# Designing a nanobody against a Cupriavidus CBS domain-containing protein

How can a binder cover a hydrophobic patch while accommodating the charges around it? Burying nonpolar side chains is generally favorable, but a charged group that loses its water needs a partner in return. Our site, on a CBS domain-containing protein from Cupriavidus, poses this problem: its strands and helices place leucine, valine and phenylalanine among arginine, lysine and glutamate.

The target sequence: MGRLTTNTDEARHVLKITQGMPLFGIVLIRMKDGTVLDGVIRRSDIRHRAASETDQAPAGYSASFTVETRARELVTIDVLDVHAVANAWSEFKGEYARLGMVSIADLPPPSANGWSTARWK

The starting nanobody, a VHH of 118 residues: QVQLVESGGGLVQPGGSLRLSCVASGFTFGDDFMNWFRQAPGKEREFVAGVTSGGGTTYYADSVKGRFTVSRDDAKNTVYLQMNSLKPEDTGVYYCKRKDFDTNDQLWGQGTQVTVSS

Here is the predicted structure of the unmutated complex.
């Protein structure tokens, strides 16, 4: 589960990453520490905590997602540790399908920029 | 004005080598994933190799591992594909592609023909 955001810049970052995130698919992830990962999205979890005047606490978000790597390892990532996420379907679909980790019938929704504006409703 | 231009393709015998280059113009490489794809006649484009910014992480299709090496020289805005031990099944048009990590925008080059034939 991701850490709760502590300021508006962190909240904007979490929203940017999570709003650009496909519900499923293959992603390439650049972490803030410079590490690069690729994997199939298996789970995502975003939670919102409303502002509380009683507790004098600002609104915040907690977001994480889990990818399955080509080594078949599940890696859970806190969105606050992510620099950027790229849709890597066109690059890796052949390899992941050959490994049995995705189906070509599960193509991402069409988009000129590689992300879908019609999220899986 | 913004483009990728591949060069270095040609006709080579099986077992030979070629080095492809891909030069960016109208922009500078940044935080991007630079890729090589190839397309044989009657087939779809397939991923061959890719390299992240600064040359940090490389990826290869299983069919080319150990034979091909991708690299980049960000000072020259150029990506290279060294192809050794070439086989007839490596024949095709080789395309350079850029994916911007931040925007996911993609840019394709025009392609360069590689023919491996005796």
């Amino acid at each position: 589960m991701g850490r709760l955001t502590t300021n508006t810049d962190e909240a904007r970052h979490v929203l940017k990453i999570t709003q650009g995130m496909p519900l499923f698919g293959i992603v390439l992830i650049r972490m803030k520490d410079g590490t690069v990962l690729d994997g199939v999205i298996r789970r995502s979890d975003i939670r919102h905590r409303a502002a509380s005047e009683t507790d004098q606490a600002p609104a915040g978000y907690s977001a994480s997602f889990t990818v399955e790597t080509r080594a078949r390892e599940l890696v859970t990532i806190d969105v606050l540790d992510v620099h950027a996420v790229a849709n890597a379907w066109s690059e890796f679909k052949g390899e992941y399908a050959r490994l049995g980790m995705v189906s070509i019938a599960d193509l991402p929704p069409p988009s000129a920029n590689g992300w879908s504006t019609a999220r899986w409703k | 004005q913004v483009q990728l231009v591949e060069s270095g393709g040609g006709l080579v015998q099986p077992g030979g080598s070629l080095r492809l280059s891909c030069v960016a113009s109208g922009f500078t490489f940044g935080d991007d994933f630079m890729n090589w794809f190839r397309q044989a006649p009657g087939k779809e484009r397939e991923f061959v190799a890719g390299v992240t910014s600064g040359g940090g992480t490389t990826y290869y299709a299983d069919s080319v591992k150990g034979r091909f090496t991708v690299s980049r020289d960000d000072a020259k805005n150029t990506v290279y594909l060294q192809m050794n031990s070439l086989k007839p099944e490596d024949t095709g048009v080789y395309y350079c592609k850029r994916k911007d990590f931040d925007t996911n925008d993609q840019l394709w080059g025009q392609g360069t023909q590689v023919t491996v034939s005796s």

All structures here are modeled, and every statement about binding is a prediction drawn from those models, not a measurement. Numbering runs sequentially along each chain and follows no antibody scheme. Mutations are always in the binder, and each mutant is made from and compared with the working design, the best one so far.

## 1. Thr57Val

Binder Thr57, in CDR2, only grazes the target's Val36. It seems that Thr57Val, placed in the starting design, is unfavorable to predicted binding.

Valine rests more fully against Val36, so the contacts do not explain the loss. Perhaps threonine's hydroxyl suits a partly exposed position. We keep Thr57.

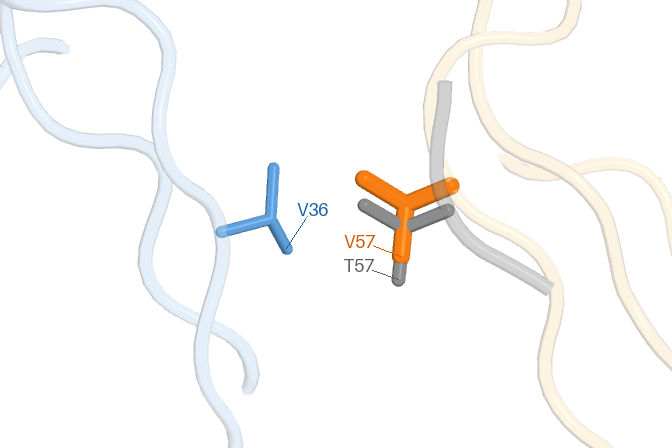
Thr57Val beside target Val36, with the old side chain gray, the new one orange and target residues blue, as in all the close-ups. The close-ups each come from a single predicted structure, whose polar contacts are dashed; only those that persist from model to model count as bonds in the text.

## 2. Asp105Ser

Binder Asp105, in CDR3, has no steady contact with the target. Under the Asp105Ser mutant, the interaction is predicted to be essentially unaffected.

Serine finds no partner either, which suggests that this charge contributes little to the interface. The working design is unchanged.

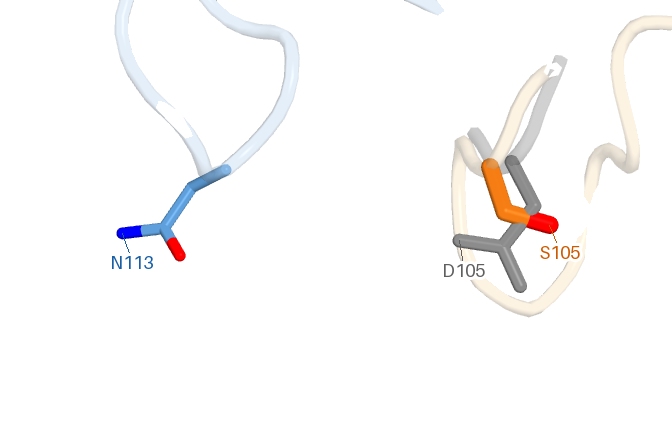
Asp105Ser, shown with target Asn113.

## 3. Phe33Asp

Binder Phe33, in CDR1, lies against the target's Leu28, Glu91 and Phe92. If the binder is given Phe33Asp, it is expected to bind far worse.

The mutant cannot be placed on the target with confidence, so we have no new contacts to read. Aspartate probably fails twice over, removing a broad nonpolar surface and bringing a negative charge close to Glu91. Phe33 stays.

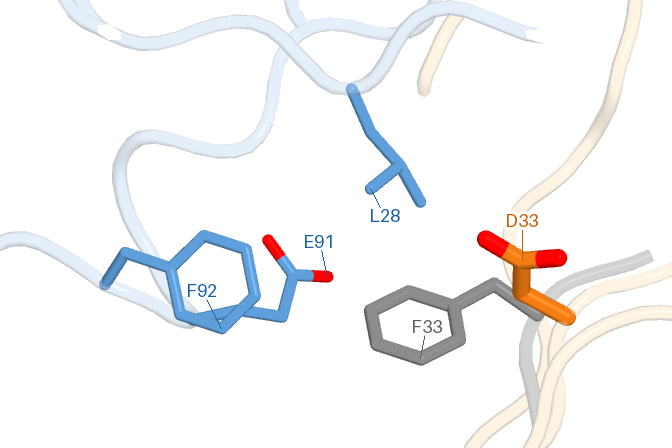
Phe33Asp laid onto the earlier design's pose, with target Leu28, Glu91 and Phe92.

## 4. Phe33Trp

The same phenylalanine, touching target Leu28, Glu91 and Phe92, now becomes tryptophan. Predicted affinity after Phe33Trp stands above that of the working design.

The indole keeps those contacts and also reaches target Ala88. Elsewhere, binder Asn35 gains a hydrogen bond to target Glu91 and binder Thr57 settles against target Val36, while binder Asn104 eases away from target Ala86. The larger ring likely fills this mostly nonpolar space more completely. Trp33 joins the working design.

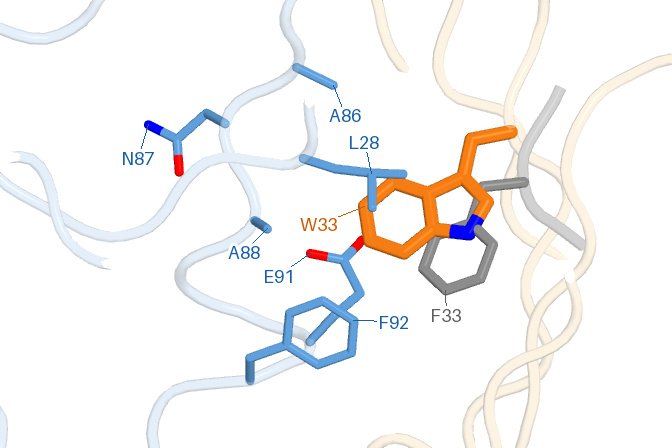
Phe33Trp among target Leu28, Ala86, Asn87, Ala88, Glu91 and Phe92.

## 5. Asp31Ser and Thr57Glu

Binder Asp31, in CDR1, forms a salt bridge with target Arg30 and a hydrogen bond with target His83; binder Thr57 leans on target Val36. In the model, Asp31Ser and Thr57Glu together seem unfavorable to binding.

Ser31 holds neither partner, while Glu57 still touches Val36. The lost salt bridge is a plausible cause, but so is a carboxylate beside a nonpolar side chain, and this mutant cannot separate them. Neither mutation is kept.

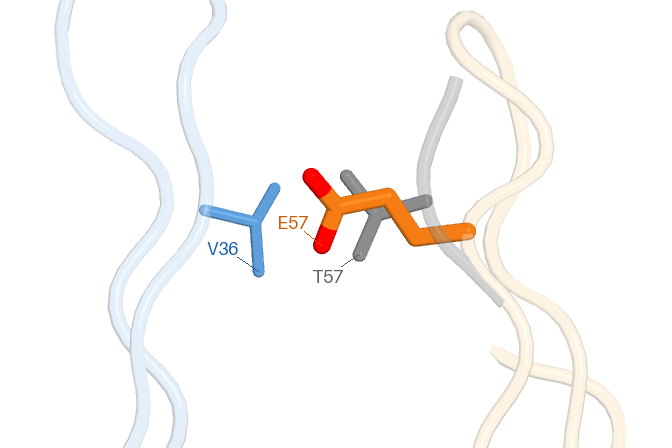
The Thr57Glu mutation next to target Val36.

## 6. Lys99Leu and Asn104Gly

In CDR3, binder Lys99 forms a salt bridge with target Glu91 and a hydrogen bond to the backbone of target Asn87. Binder Asn104 only brushes target Gly20, Val85, Ala86 and Asn87. With Lys99Leu and Asn104Gly, the interaction is predicted to be strongly disfavored.

No reliable pose emerges. Leucine's side chain cannot donate a hydrogen bond, and glycine may loosen the loop; either or both could be responsible. The working design stands.

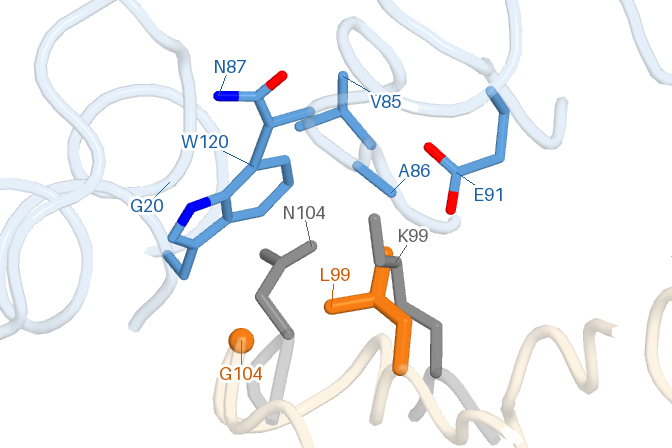
Lys99Leu and Asn104Gly, with target Gly20, Val85, Ala86, Asn87, Glu91 and Trp120.

## 7. Lys99Tyr and Asn104Ser

We begin again from binder Lys99, paired with target Glu91 and the Asn87 backbone, and from the lightly engaged binder Asn104. Given Lys99Tyr and Asn104Ser, the binder is predicted to bind better.

Tyr99 hydrogen-bonds to the backbone of target Val85 and covers target Ala86, while Ser104 makes no lasting contact. Binder Asp102 gains a hydrogen bond to target His83 as binder Asp31 loses its own. Hydrogen bonds from binder Asn35 to target Glu91 and from binder Lys97 to target Ser90 also disappear.

The Lys99 salt bridge thus appears dispensable. Tyrosine may suit this strand by offering both a nonpolar ring and a hydrogen-bond donor, but the credit belongs to the pair. Both mutations are carried forward.

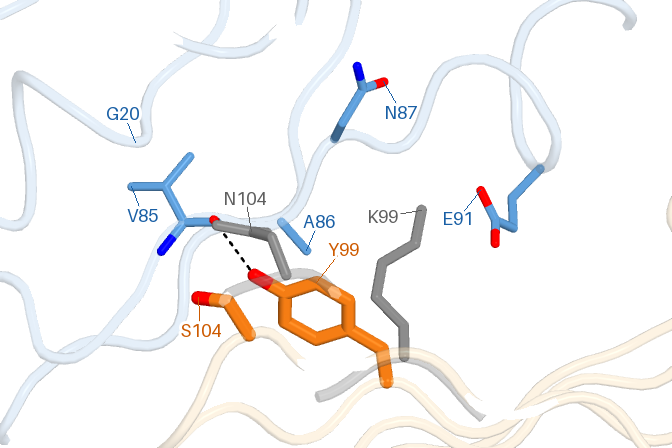
Lys99Tyr and Asn104Ser, with target Gly20, Val85, Ala86, Asn87 and Glu91.

## 8. Ser53Val

Binder Ser53, in CDR2, hydrogen-bonds to target Arg30. Computed affinity after Ser53Val stands about level with that of the working design.

Valine loses the bond and only skims Arg30. A surface hydrogen bond competes with water, so this one may be worth little overall. Ser53 remains.

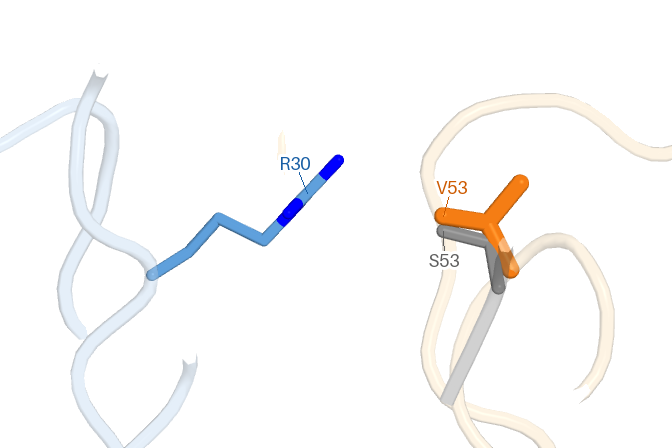
Ser53Val beside target Arg30.

## 9. Thr57Trp

Binder Thr57 sits against target Val36. It seems that Thr57Trp, placed in the working design, is unfavorable to modeled binding.

Tryptophan spreads across target Leu28, Val36 and Phe92, but binder Tyr59 gives up Leu28 and touches target Arg70 instead. The new ring may simply take surface that its neighbor already covers well. More contact at one position need not improve the whole interface, and we keep threonine.

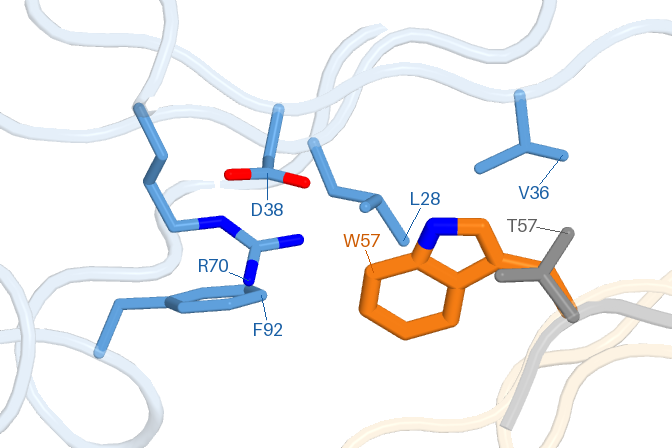
Thr57Trp with target Leu28, Val36, Asp38, Arg70 and Phe92.

## 10. Tyr59Phe and Tyr99Leu

Binder Tyr59, in CDR2, covers target Leu28 and Phe92. Binder Tyr99 touches target Ala86 and hydrogen-bonds to the target's Val85 backbone. Under Tyr59Phe with Tyr99Leu, the predicted interaction is heavily disfavored.

Phe59 retains its contacts, and Leu99 still meets Ala86 but loses the backbone bond. Binder Asp102 also releases target His83. A regained hydrogen bond from binder Asn35 to target Glu91, and contact between binder Phe101 and target Ala86, apparently do not compensate.

Suspicion falls on position 99, since both mutants with leucine there fare poorly. Each carries a second mutation, however, so this remains an inference. Both tyrosines stay.

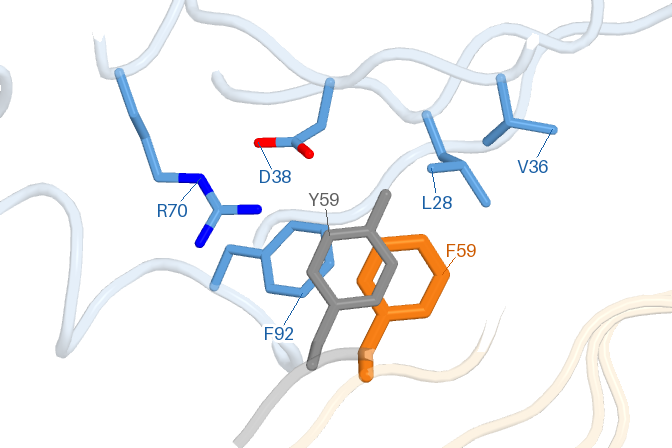
The Tyr59Phe mutation with target Leu28, Val36, Asp38, Arg70 and Phe92.

## 11. Asp31Trp

In the working design, binder Asp31 forms a salt bridge with target Arg30. If the binder is given Asp31Trp, the model suggests it will bind worse.

The indole lies along target Arg30, Gly34 and His83. Aromatic rings can pair well with arginine, but here that contact seems a poor substitute for an opposite charge. Asp31 is retained.

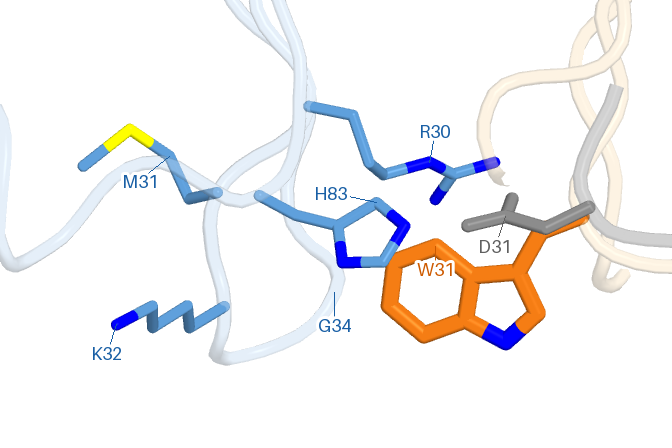
Asp31Trp with target Arg30, Met31, Lys32, Gly34 and His83.

## 12. Asp31Tyr

Tyrosine now replaces the same aspartate, the salt-bridge partner of target Arg30. Predicted affinity after Asp31Tyr stands far below that of the working design.

The ring touches target Arg30 and His83. Serine, tryptophan and tyrosine all forfeit the salt bridge, which points to a preference for negative charge here. The contacts do not explain why tyrosine costs more than tryptophan. Aspartate stays.

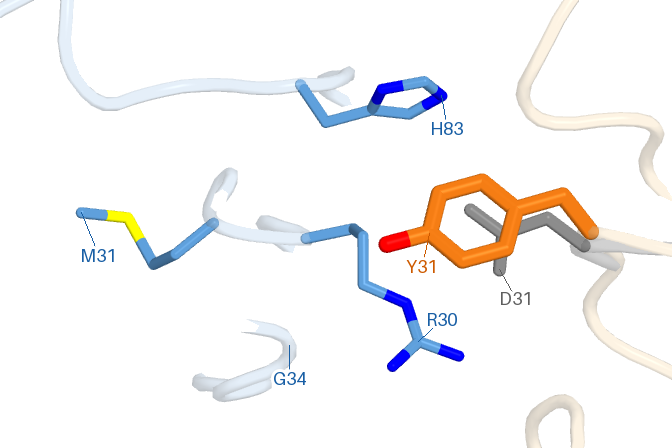
Asp31Tyr with target Arg30, Met31, Gly34 and His83.

## 13. Phe101Tyr

Binder Phe101, in CDR3, nestles against target Leu28, Arg30 and Ala84. Phe101Tyr, placed in the working design, seems very unfavorable to predicted binding.

The pose shifts, and the ring leaves Leu28 and Arg30 to lie along target Ala84, Val85 and Ala86. Binder Tyr59 gains contact with target Val36, but binder Tyr99 and Asp102 lose their hydrogen bonds, and a salt bridge between binder Glu44 and target Lys93 breaks. The original niche probably has no room or partner for a hydroxyl. We keep Phe101.

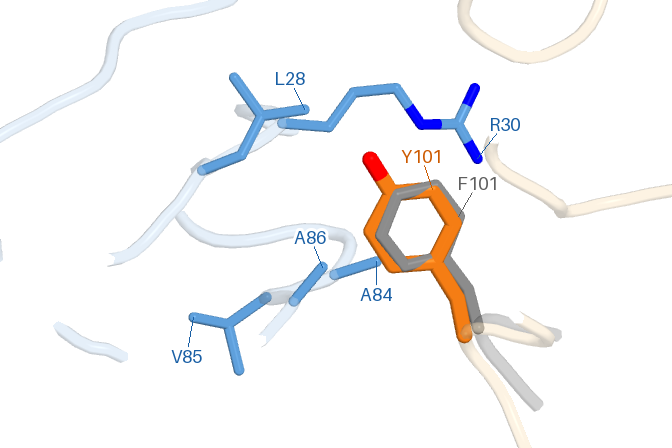
Phe101Tyr, with the old binder laid onto the new pose, beside target Leu28, Arg30, Ala84, Val85 and Ala86.

## 14. Lys97Tyr and Asp102Leu

In CDR3, binder Lys97 forms a salt bridge with target Glu91, and binder Asp102 hydrogen-bonds to target His83. Under Lys97Tyr with Asp102Leu, the interaction is expected to be sharply disfavored.

The model yields no trustworthy pose. With Lys99 already gone, losing Lys97 may leave Glu91 without a countercharge, while leucine cannot replace the bond to His83. We cannot apportion the loss, and neither mutation is kept.

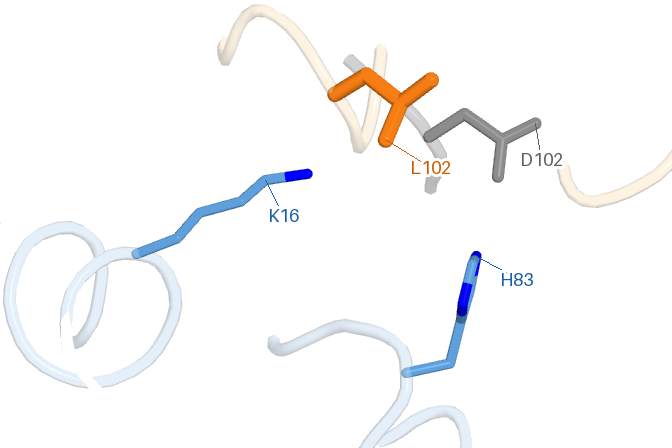
The Asp102Leu mutation laid onto the earlier design's pose, with target Lys16 and His83.

## 15. Thr52Val

Binder Thr52, in CDR2, makes only glancing contact with target Leu28 and Val36. If the binder is given Thr52Val, it is predicted to bind better.

Valine fits against Val36. Exchanging a hydroxyl for a methyl preserves the shape and probably makes the side chain easier to bury. The same exchange lowers predicted affinity at position 57, so local surroundings appear to decide its value. Val52 joins the working design.

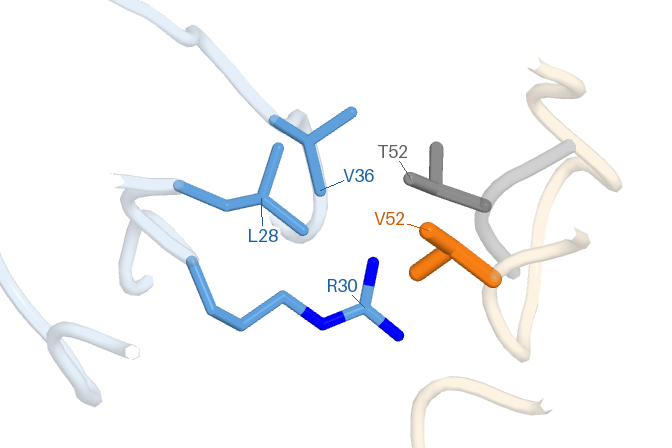
Thr52Val with target Leu28, Arg30 and Val36.

## 16. Gly55Asn

Binder Gly55, in CDR2, has no persistent contact with the target. Modeled affinity after Gly55Asn stands roughly level with that of the working design.

Asparagine does not engage the target either, and presumably faces solvent. Glycine stays.

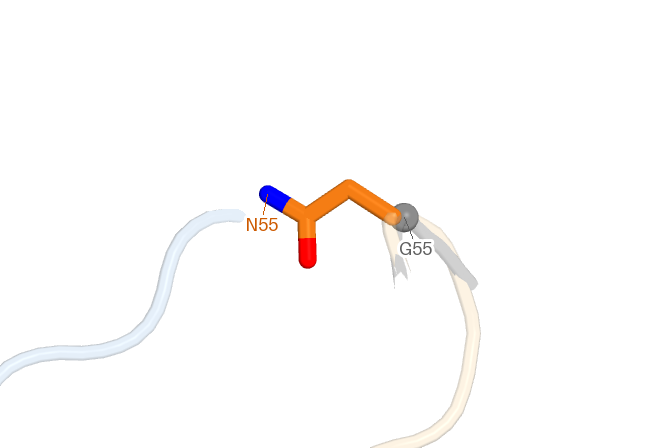
Gly55Asn, with no target residue close enough to be drawn.

## The final design and what the target wants

The best design carries Phe33Trp, Thr52Val, Lys99Tyr and Asn104Ser. It is predicted to bind far better than the starting nanobody, and its interface is modeled with confidence.

The final sequence: QVQLVESGGGLVQPGGSLRLSCVASGFTFGDDWMNWFRQAPGKEREFVAGVVSGGGTTYYADSVKGRFTVSRDDAKNTVYLQMNSLKPEDTGVYYCKRYDFDTSDQLWGQGTQVTVSS

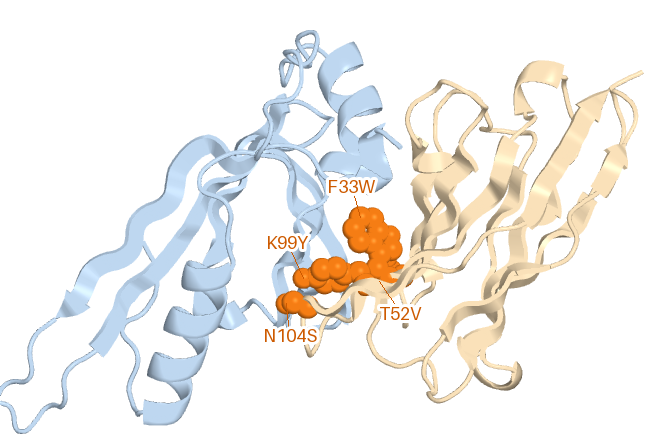
The whole final complex, with the target pale blue, the binder pale orange and the side chains that differ from the start as orange spheres.

The predictions favor well-fitted nonpolar side chains around the target's Leu28, Val36 and Phe92. Binder position 33 prefers a large aromatic, with tryptophan best among those tried. Position 52 favors valine against Val36, and position 101 favors phenylalanine against Leu28, Arg30 and Ala84. Binder Tyr59 adds cover over Leu28 and Phe92, while framework Phe37 and Phe47 flank target Glu91.

Around this core, the models favor matched polar groups: binder Asp31 opposite target Arg30 and, on evidence from paired mutations only, binder Tyr99 at the target's Val85 backbone, binder Lys97 at target Glu91 and binder Asp102 at target His83. The salt bridge from binder Asp62 to target Arg98 persists but is untested. Binder positions 53, 55 and 105 tolerate the substitutions tried.

The predictions argue against a negative charge at binder position 33, an added hydroxyl at 101, aromatics at 31, valine or tryptophan in place of Thr57 and, less certainly, leucine at 99. They favor added nonpolar surface where it fills available space and leaves neighboring contacts and charged groups satisfied.